# Fitting a minibinder to the surface of PilT

How does a small protein grip a surface where a bulky tryptophan and aliphatic side chains lie among lysines, a glutamate and an arginine? It has to displace water from the nonpolar groups while leaving each charge either solvated or paired. That is the problem posed by this site on the bacterial twitching motility protein PilT.

Target sequence: MRLLIDTHVLLWAMSGDKRLSKRAEATMLNADAVFVSAASIWEISIKSALGKLDADVKELVARMADAGFRELPVTAAHAATVRELPDIHRDPFDRMLVAQAITEPLRLLSDDDNVAKCTDLVIRV

Starting binder, 87 residues: QTLKELYEEDPEYPEKAFEAGARQMAAIQNGEYPEGFYEDVLLMADEDLFAIFMATYYAYTDKNGNVDYEGMKKKFLELFEKKLKSQ

Structure prediction before any mutation:
């Protein structure tokens, strides 16, 4: 199983946060590959720069590689797929994650109800 | 510092913010986050402005992945002005 994880799951996994469910941990441990989107890195960079998140983005990216996460770049094909998504969820970063999951394909690990409504590729955690 | 204050200091700020967004998009397409990336994030100083940039990017990207950057820029600047008026 090849996974894409959303921004919250990434942050919880990297910080050892208890909000990361046992199901999410087990799913990631048993996966053949776990991807992190460049869209999630961009979202984290924005929130960090605005003081809404305490993160060193360069350190985070290095730690992701050390933990075995693989970075997924944003492509034009991913962006084109966003236009095909139902108009349920307006967050532009979450919409990119859904589009990437559909395009690759990947299963998307998320706890967000609105993300889950966009595609049956979501594994709820 | 508010978007209104940034605009008052530099009337060219909306175009500079758009170009910073474009450089950030290129960076995430390449998977790289150099120090200039952070400066571009700070130049686009409002979370809703990033959302506007992404929304216009999607609206002006056709089904083949071709982006109408001139149309996108015009729409971004229009929405920026609406954002200022709502503050």
């Amino acid at each position: 199983m090849r996974l894409l994880i959303d921004t919250h799951v990434l942050l919880w996994a990297m910080s050892g946060d208890k909000r990361l469910s046992k199901r999410a941990e087990a799913t990631m441990l048993n996966a053949d590959a776990v991807f992190v989107s460049a869209a999630s890195i961009w979202e984290i960079s924005i929130k960090s720069a605005l003081g809404k998140l305490d993160a060193d983005v360069k350190e985070l990216v290095a730690r992701m590689a050390d933990a075995g996460f693989r970075e997924l770049p944003v492509t034009a094909a991913h962006a084109a797929t966003v236009r095909e998504l139902p108009d349920i969820h307006r967050d532009p970063f979450d919409r990119m994650l859904v589009a990437q999951a559909i395009t690759e394909p990947l299963r998307l690990l998320s706890d967000d109800d609105n993300v889950a409504k966009c595609t049956d590729l979501v594994i709820r955690v | 510092q508010t978007l209104k204050e940034l605009y008052e200091e530099d009337p060219e700020y909306p175009e500079k913010a758009f170009e910073a967004g474009a450089r950030q998009m290129a960076a995430i397409q390449n998977g790289e986050y150099p120090e200039g990336f952070y400066e571009d994030v700070l130049l686009m100083a409002d979370e809703d402005l990033f959302a506007i940039f992404m929304a216009t990017y999607y609206a002006y990207t056709d089904k083949n992945g071709n982006v109408d950057y001139e149309g996108m820029k015009k729409k971004f600047l229009e929405l920026f002005e609406k954002k200022l008026k709502s503050q």

Every structure and outcome here comes from computation, and none from measurement. Each step mutates the template, meaning the best design so far. Residues belong to the binder unless identified as the target's or PilT's.

## 1. M54->K + G65->I

Is this variant better, worse or a tie? Worse, by prediction. M54, on helix 4, rests against the target's W42 and P92, while loop residue G65 grazes PilT's A76 and A80. The variant has no reliable bound structure. Burying lysine's charge is a plausible cause, though losing glycine's flexibility could also matter.

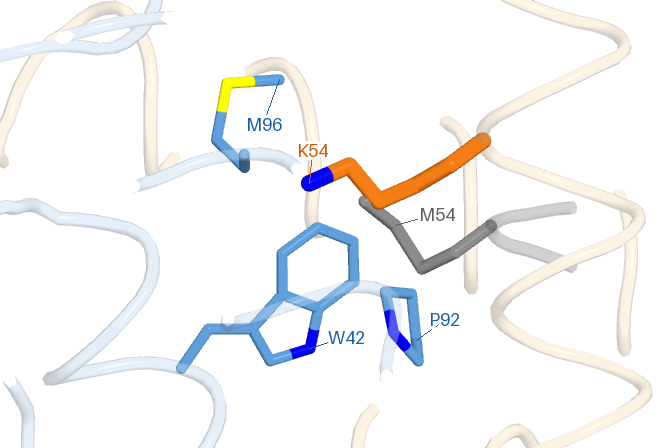
M54->K, with the old side chain in gray, the new one in orange, and target residues W42, P92 and M96 in blue. In every panel, a dashed line is a polar contact in that particular model; some don't hold up in repeat predictions, and the text doesn't count them.

## 2. Q29->M + L42->F + E47->D

Tighter or looser binding after these mutations? Looser is the prediction. Q29 on helix 2 skims PilT's P73 and V74, L42 on helix 3 meets the target's A49, and E47 on helix 4 touches PilT's L50 and forms a salt bridge with its K52. The shorter aspartate might miss that lysine, but the new contacts are too uncertain to tell.

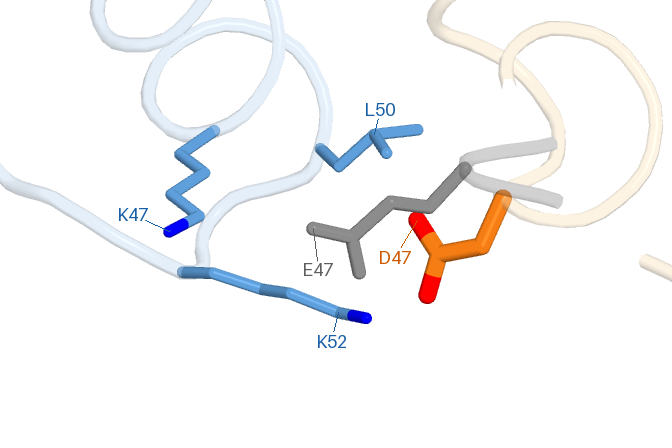
E47->D, overlaid on the template's pose, near target K47, L50 and K52.

## 3. T61->Y

Would T61->Y set this binder back? Yes, predicted binding worsens. Loop residue T61 nestles against the target's A79 and A80, and its backbone hydrogen-bonds to PilT's R83. Tyrosine cannot be placed with confidence; its ring may be too large for so close an approach.

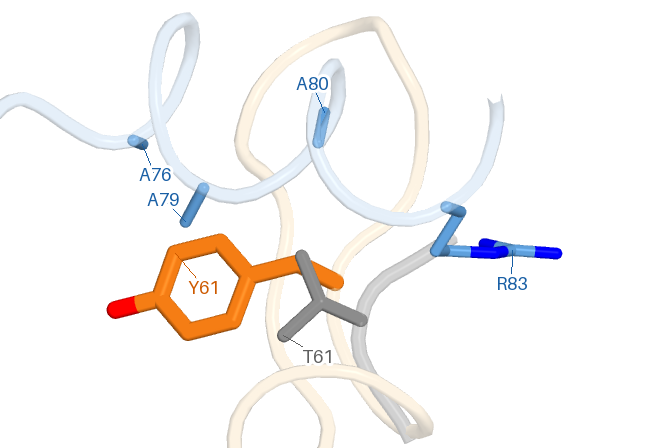
T61->Y beside target A76, A79, A80 and R83.

## 4. L42->F

If built, would the L42->F variant beat the template? Probably not; it is predicted to fall short. This isolates one mutation from step 2 and shows that it is unfavorable alone. No dependable complex emerges, perhaps because a rigid ring fits poorly where leucine meets the target's A49.

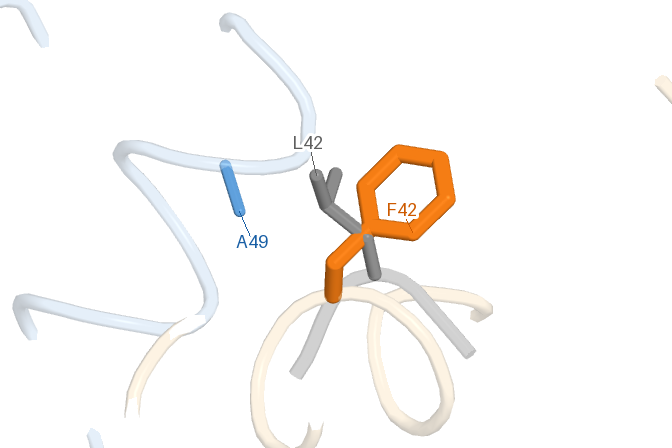
L42->F, overlaid on the template's pose, beside target A49.

## 5. Y57->D + Y58->F

Better, worse or level for this pair? Worse, as computed, with no trustworthy placement. On helix 4, Y57 covers the target's A79, while Y58 contacts PilT's V82, P92 and M96 and hydrogen-bonds to that proline's backbone. Aspartate brings charge to a nonpolar contact and phenylalanine lacks the bonding hydroxyl, so either could be responsible.

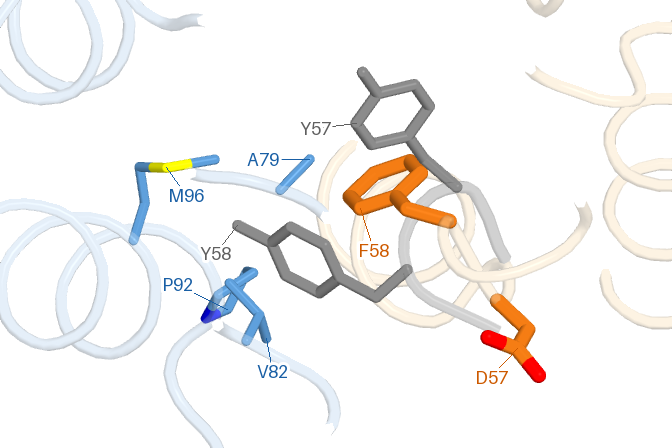
Y57->D + Y58->F, overlaid on the template's pose, with target A79, V82, P92 and M96.

## 6. I28->L

Does I28->L tighten or loosen predicted binding? Neither, really. Both isomers reach from helix 2 to the target's A38, W42 and V74. The variant adds a backbone hydrogen bond to PilT's V74 and brings A45 against the target's L50, but F37 loses contact with PilT's W42. These shifts may cancel, and the starting design remains the template.

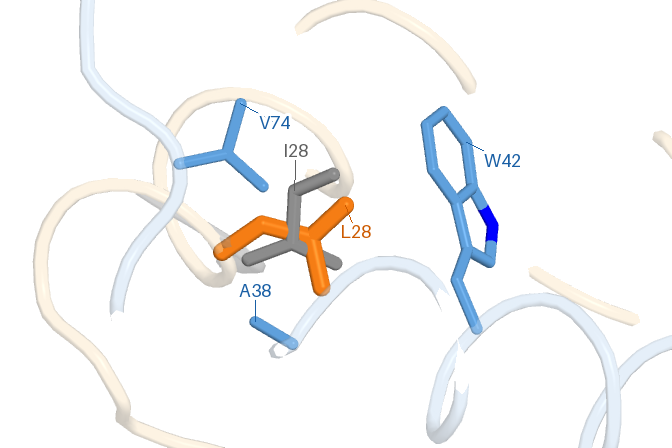
I28->L against target A38, W42 and V74.

## 7. E35->D + Y38->R + L42->P

Would this trio move the binder backward? Yes, modelled binding worsens. Along helix 3, E35 pairs with the target's K58, Y38 lies on PilT's V57, and L42 meets PilT's A49. The new arrangement is unresolved. A shorter acid, a positive charge near that lysine and a helix-breaking proline are all suspects.

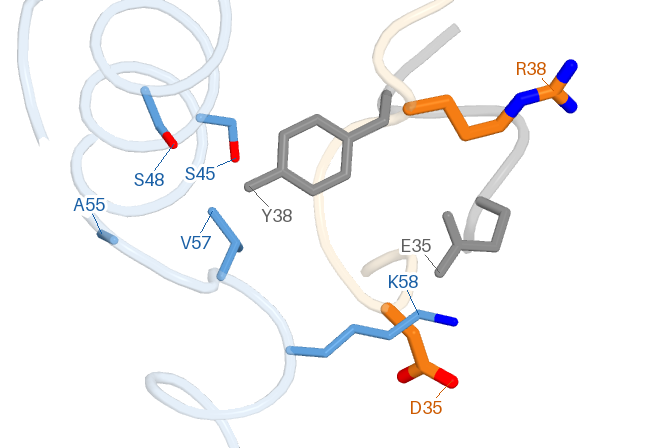
E35->D + Y38->R, overlaid on the template's pose, near target S45, V57 and K58.

## 8. Y33->R

Suppose we made Y33->R: would it outdo the template? Probably not; weaker binding is expected. Loop residue Y33 leans on the target's I41 and E71 and hydrogen-bonds to the latter. Arginine could in principle pair with that glutamate, yet no convincing complex results, suggesting that the ring's fit matters more than an opposite charge.

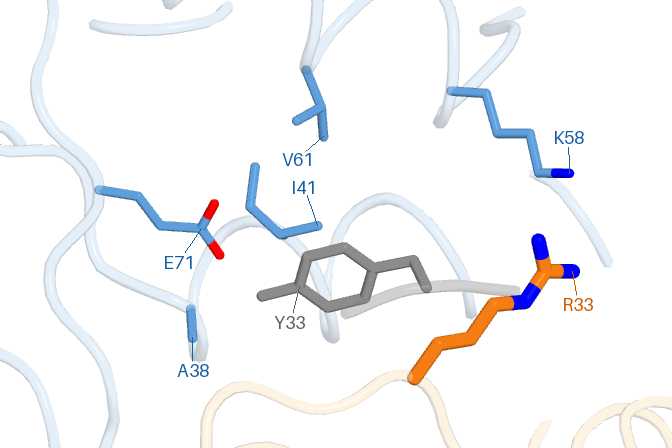
Y33->R, overlaid on the template's pose, among target A38, I41, K58, V61 and E71.

## 9. I28->V + F37->T

How should we tag this one: better, worse or tie? The prediction is worse. Both I28 and helix 3's F37 press on the target's W42, and both replacements are smaller. They may leave the tryptophan poorly covered, although the variant's geometry is uncertain and neither mutation is tested alone.

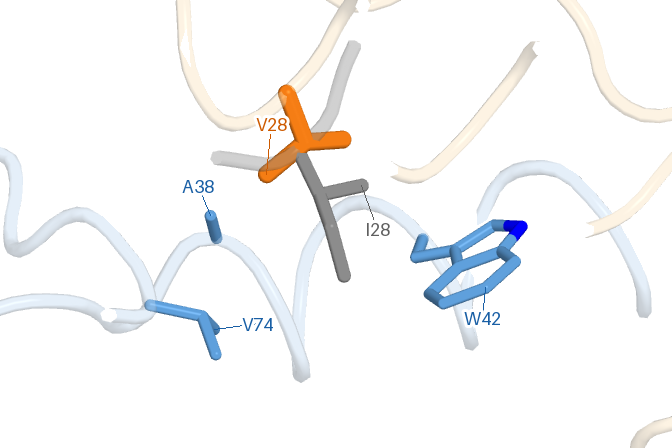
I28->V beside target A38, W42 and V74.

## 10. I28->V + M54->R

Is the grip tighter or looser now? Looser, as modelled, and without a settled position. Again two neighbors of the target's W42 change together. Both variants with a positive charge at 54 fall behind, as do both with valine at 28, but the companion mutations prevent assigning blame.

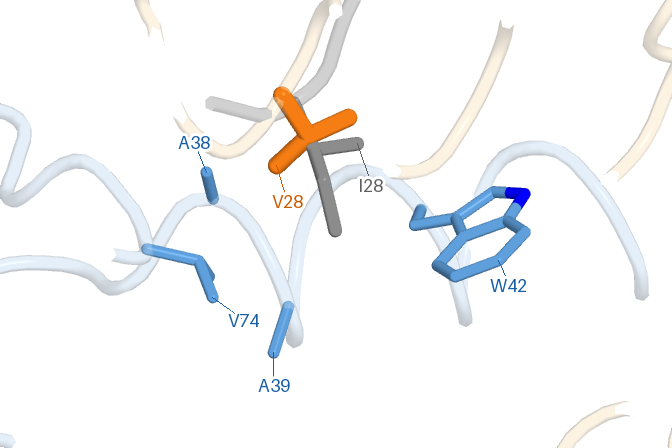
I28->V, overlaid on the template's pose, with target A38, A39, W42 and V74.

## 11. F50->M

Would F50->M be a step backward? No, it is a large predicted step forward. On helix 4, methionine keeps phenylalanine's contacts with the target's W42 and I46. Elsewhere, M54 now reaches PilT's F93, and T61 reaches PilT's A76. A flexible nonpolar chain may let the helix settle more closely than a rigid ring allows. This variant becomes the template.

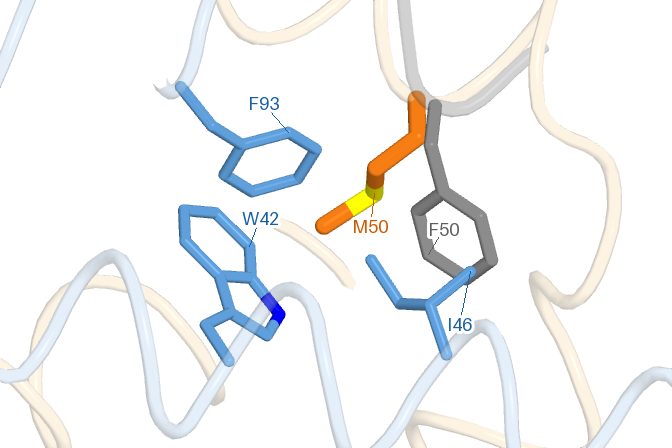
F50->M among target W42, I46 and F93.

## 12. Y33->S + E47->K + A59->S

Once built, would this variant surpass the new template? Probably not; it is predicted to fall far short. Serine removes the ring lying on the target's I41, V61 and E71, and lysine reverses the charge facing PilT's K52. A59, on helix 4, only brushes PilT's R83. The first two mutations seem likelier causes, though no reliable structure confirms this.

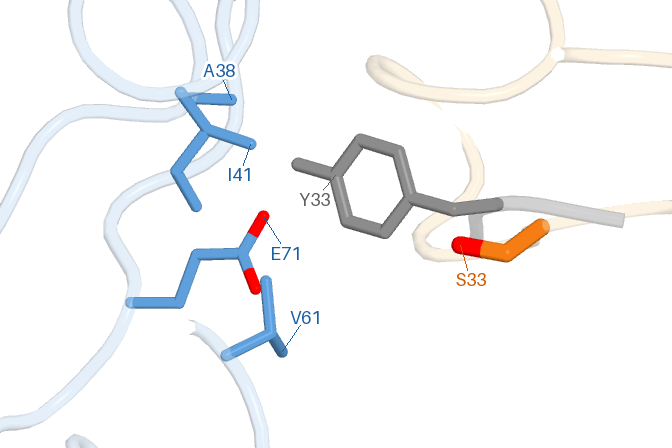
Y33->S, overlaid on the template's pose, near target A38, I41, V61 and E71.

## 13. A51->Q + Y58->H

Does this pair rate better, worse or even? Far worse, by computation. A51 on helix 4 scarcely reaches the target's P92, whereas Y58 fits among PilT's A79, V82, P92 and M96. The new contacts are unclear. Glutamine might crowd the proline, or the shorter histidine might lose tyrosine's packing and hydrogen bond.

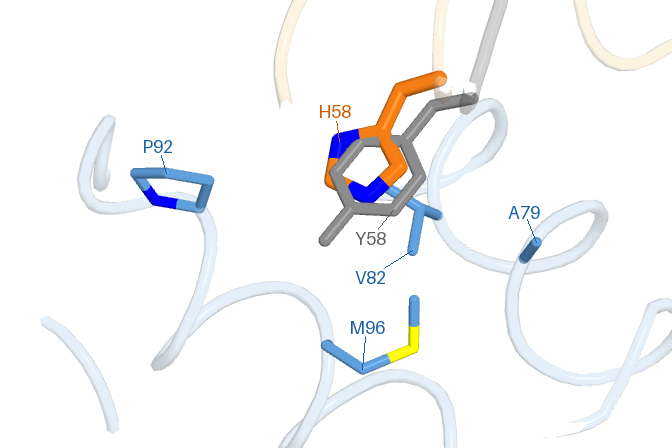
Y58->H among target A79, V82, P92 and M96.

## 14. V41->F + Y58->V

Should we expect tighter or looser binding here? Much looser, the prediction says, with no clear binding arrangement. V41 on helix 3 sits against the target's S45 and I46, where phenylalanine may not fit. Valine at 58, like the other replacements there, lacks the hydroxyl that bonds to the backbone of PilT's P92. Either could cause the drop.

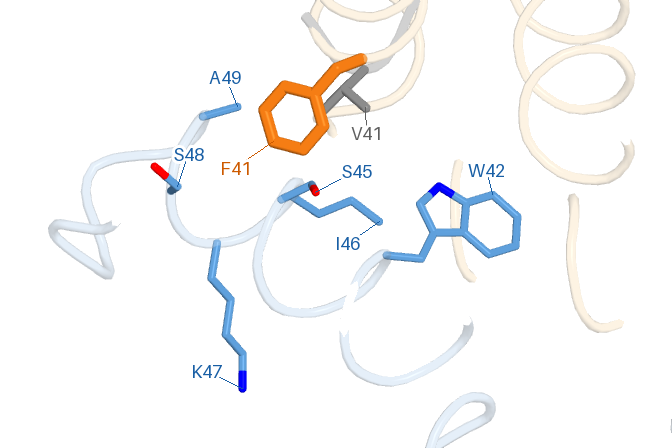
V41->F, overlaid on the template's pose, near target W42, S45, I46 and A49.

## 15. F37->S + A45->M

Would these mutations cost the binder ground? Yes, computed binding worsens greatly. In the template, F37 contacts the target's W42, and loop residue A45 contacts PilT's L50. The variant cannot be positioned reliably, but serine could leave a gap at one contact while methionine overfills the other.

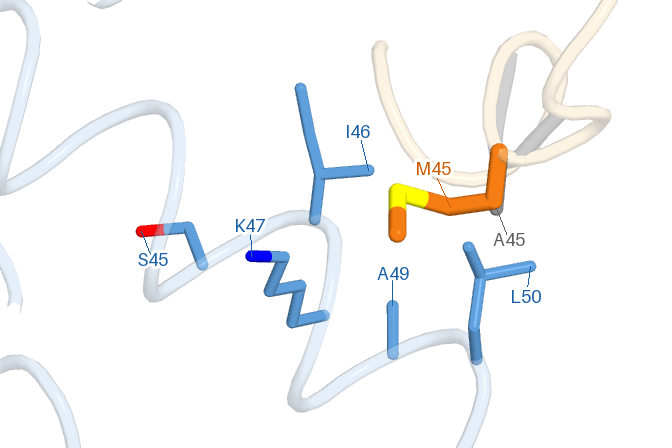
A45->M, overlaid on the template's pose, near target I46, A49 and L50.

## 16. G31->A + A59->S

If made, would this variant bind better than the template? Most likely, yes, and by a wide predicted margin. Loop residue G31 hardly reaches the target's E71, whereas alanine rests on both PilT's E71 and P73. Position 59 still just skims PilT's R83. Meanwhile, Y33 stops packing against the target's E71, and L42 leaves the target's A49. The added methyl is the likelier benefit, though it is not isolated. Both mutations enter the template.

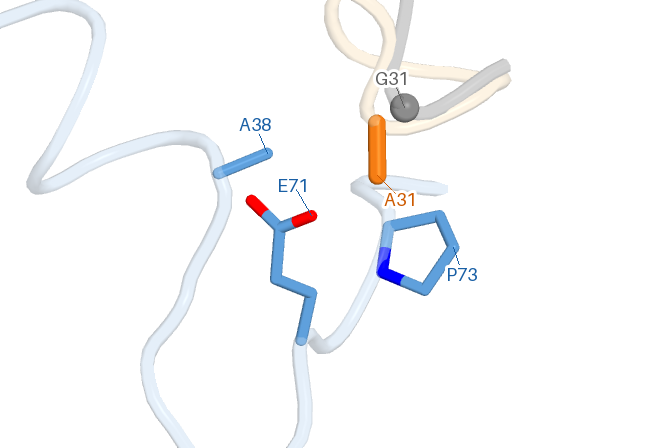
G31->A beside target A38, E71 and P73.

## 17. I28->L + D46->N + S59->A

Better, worse or a tie for this combination? Better, by prediction, so it becomes the template. Leucine keeps isoleucine's contacts, including a backbone hydrogen bond to the target's V74 that is by now already present. Loop position 46 loses its charge but still only grazes PilT's L50, and position 59 stays peripheral. M50 gains the target's F93, while E47 loses the target's L50. These contacts do not clearly explain the gain.

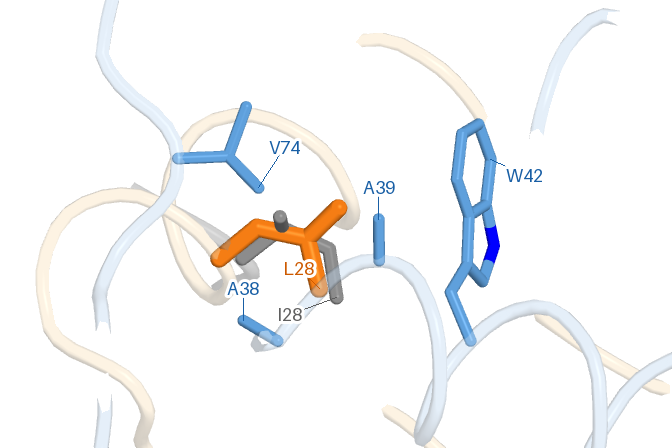
I28->L with target A38, A39, W42 and V74.

## What does this target want?

The best design overall comes from step 17. It carries I28->L + G31->A + D46->N + F50->M and is predicted to bind far better than the start.

Final sequence: QTLKELYEEDPEYPEKAFEAGARQMAALQNAEYPEGFYEDVLLMANEDLMAIFMATYYAYTDKNGNVDYEGMKKKFLELFEKKLKSQ

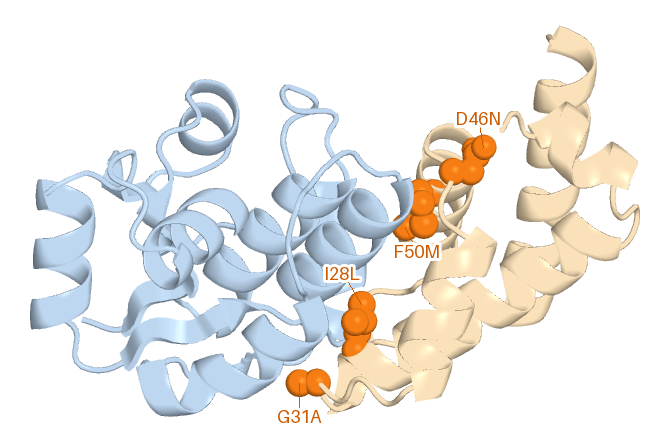
The final complex, with the target pale blue, the binder pale orange, and side chains that differ from the start as orange spheres.

The predictions favor a largely nonpolar enclosure for the target's W42, built from M25, L28, F37, M50, F53 and M54, with a hydrogen bond from Q24. At 50, flexible methionine is preferred to phenylalanine. Tyrosines at 33, 38, 57 and 58 cover the neighboring surface, with Y58 also bonding to the target's backbone. Compact side chains appear to suit 31, 41, 45 and 61, while glutamates at 35 and 47 pair with PilT's K58 and K52.

The clearest things to avoid, each predicted to weaken binding alone, are arginine at 33, phenylalanine at 42 and tyrosine at 61. Combined mutations also argue, less directly, against positive charge at 47 or 54, smaller side chains at 28 or 37, proline in helix 3, and replacing Y58.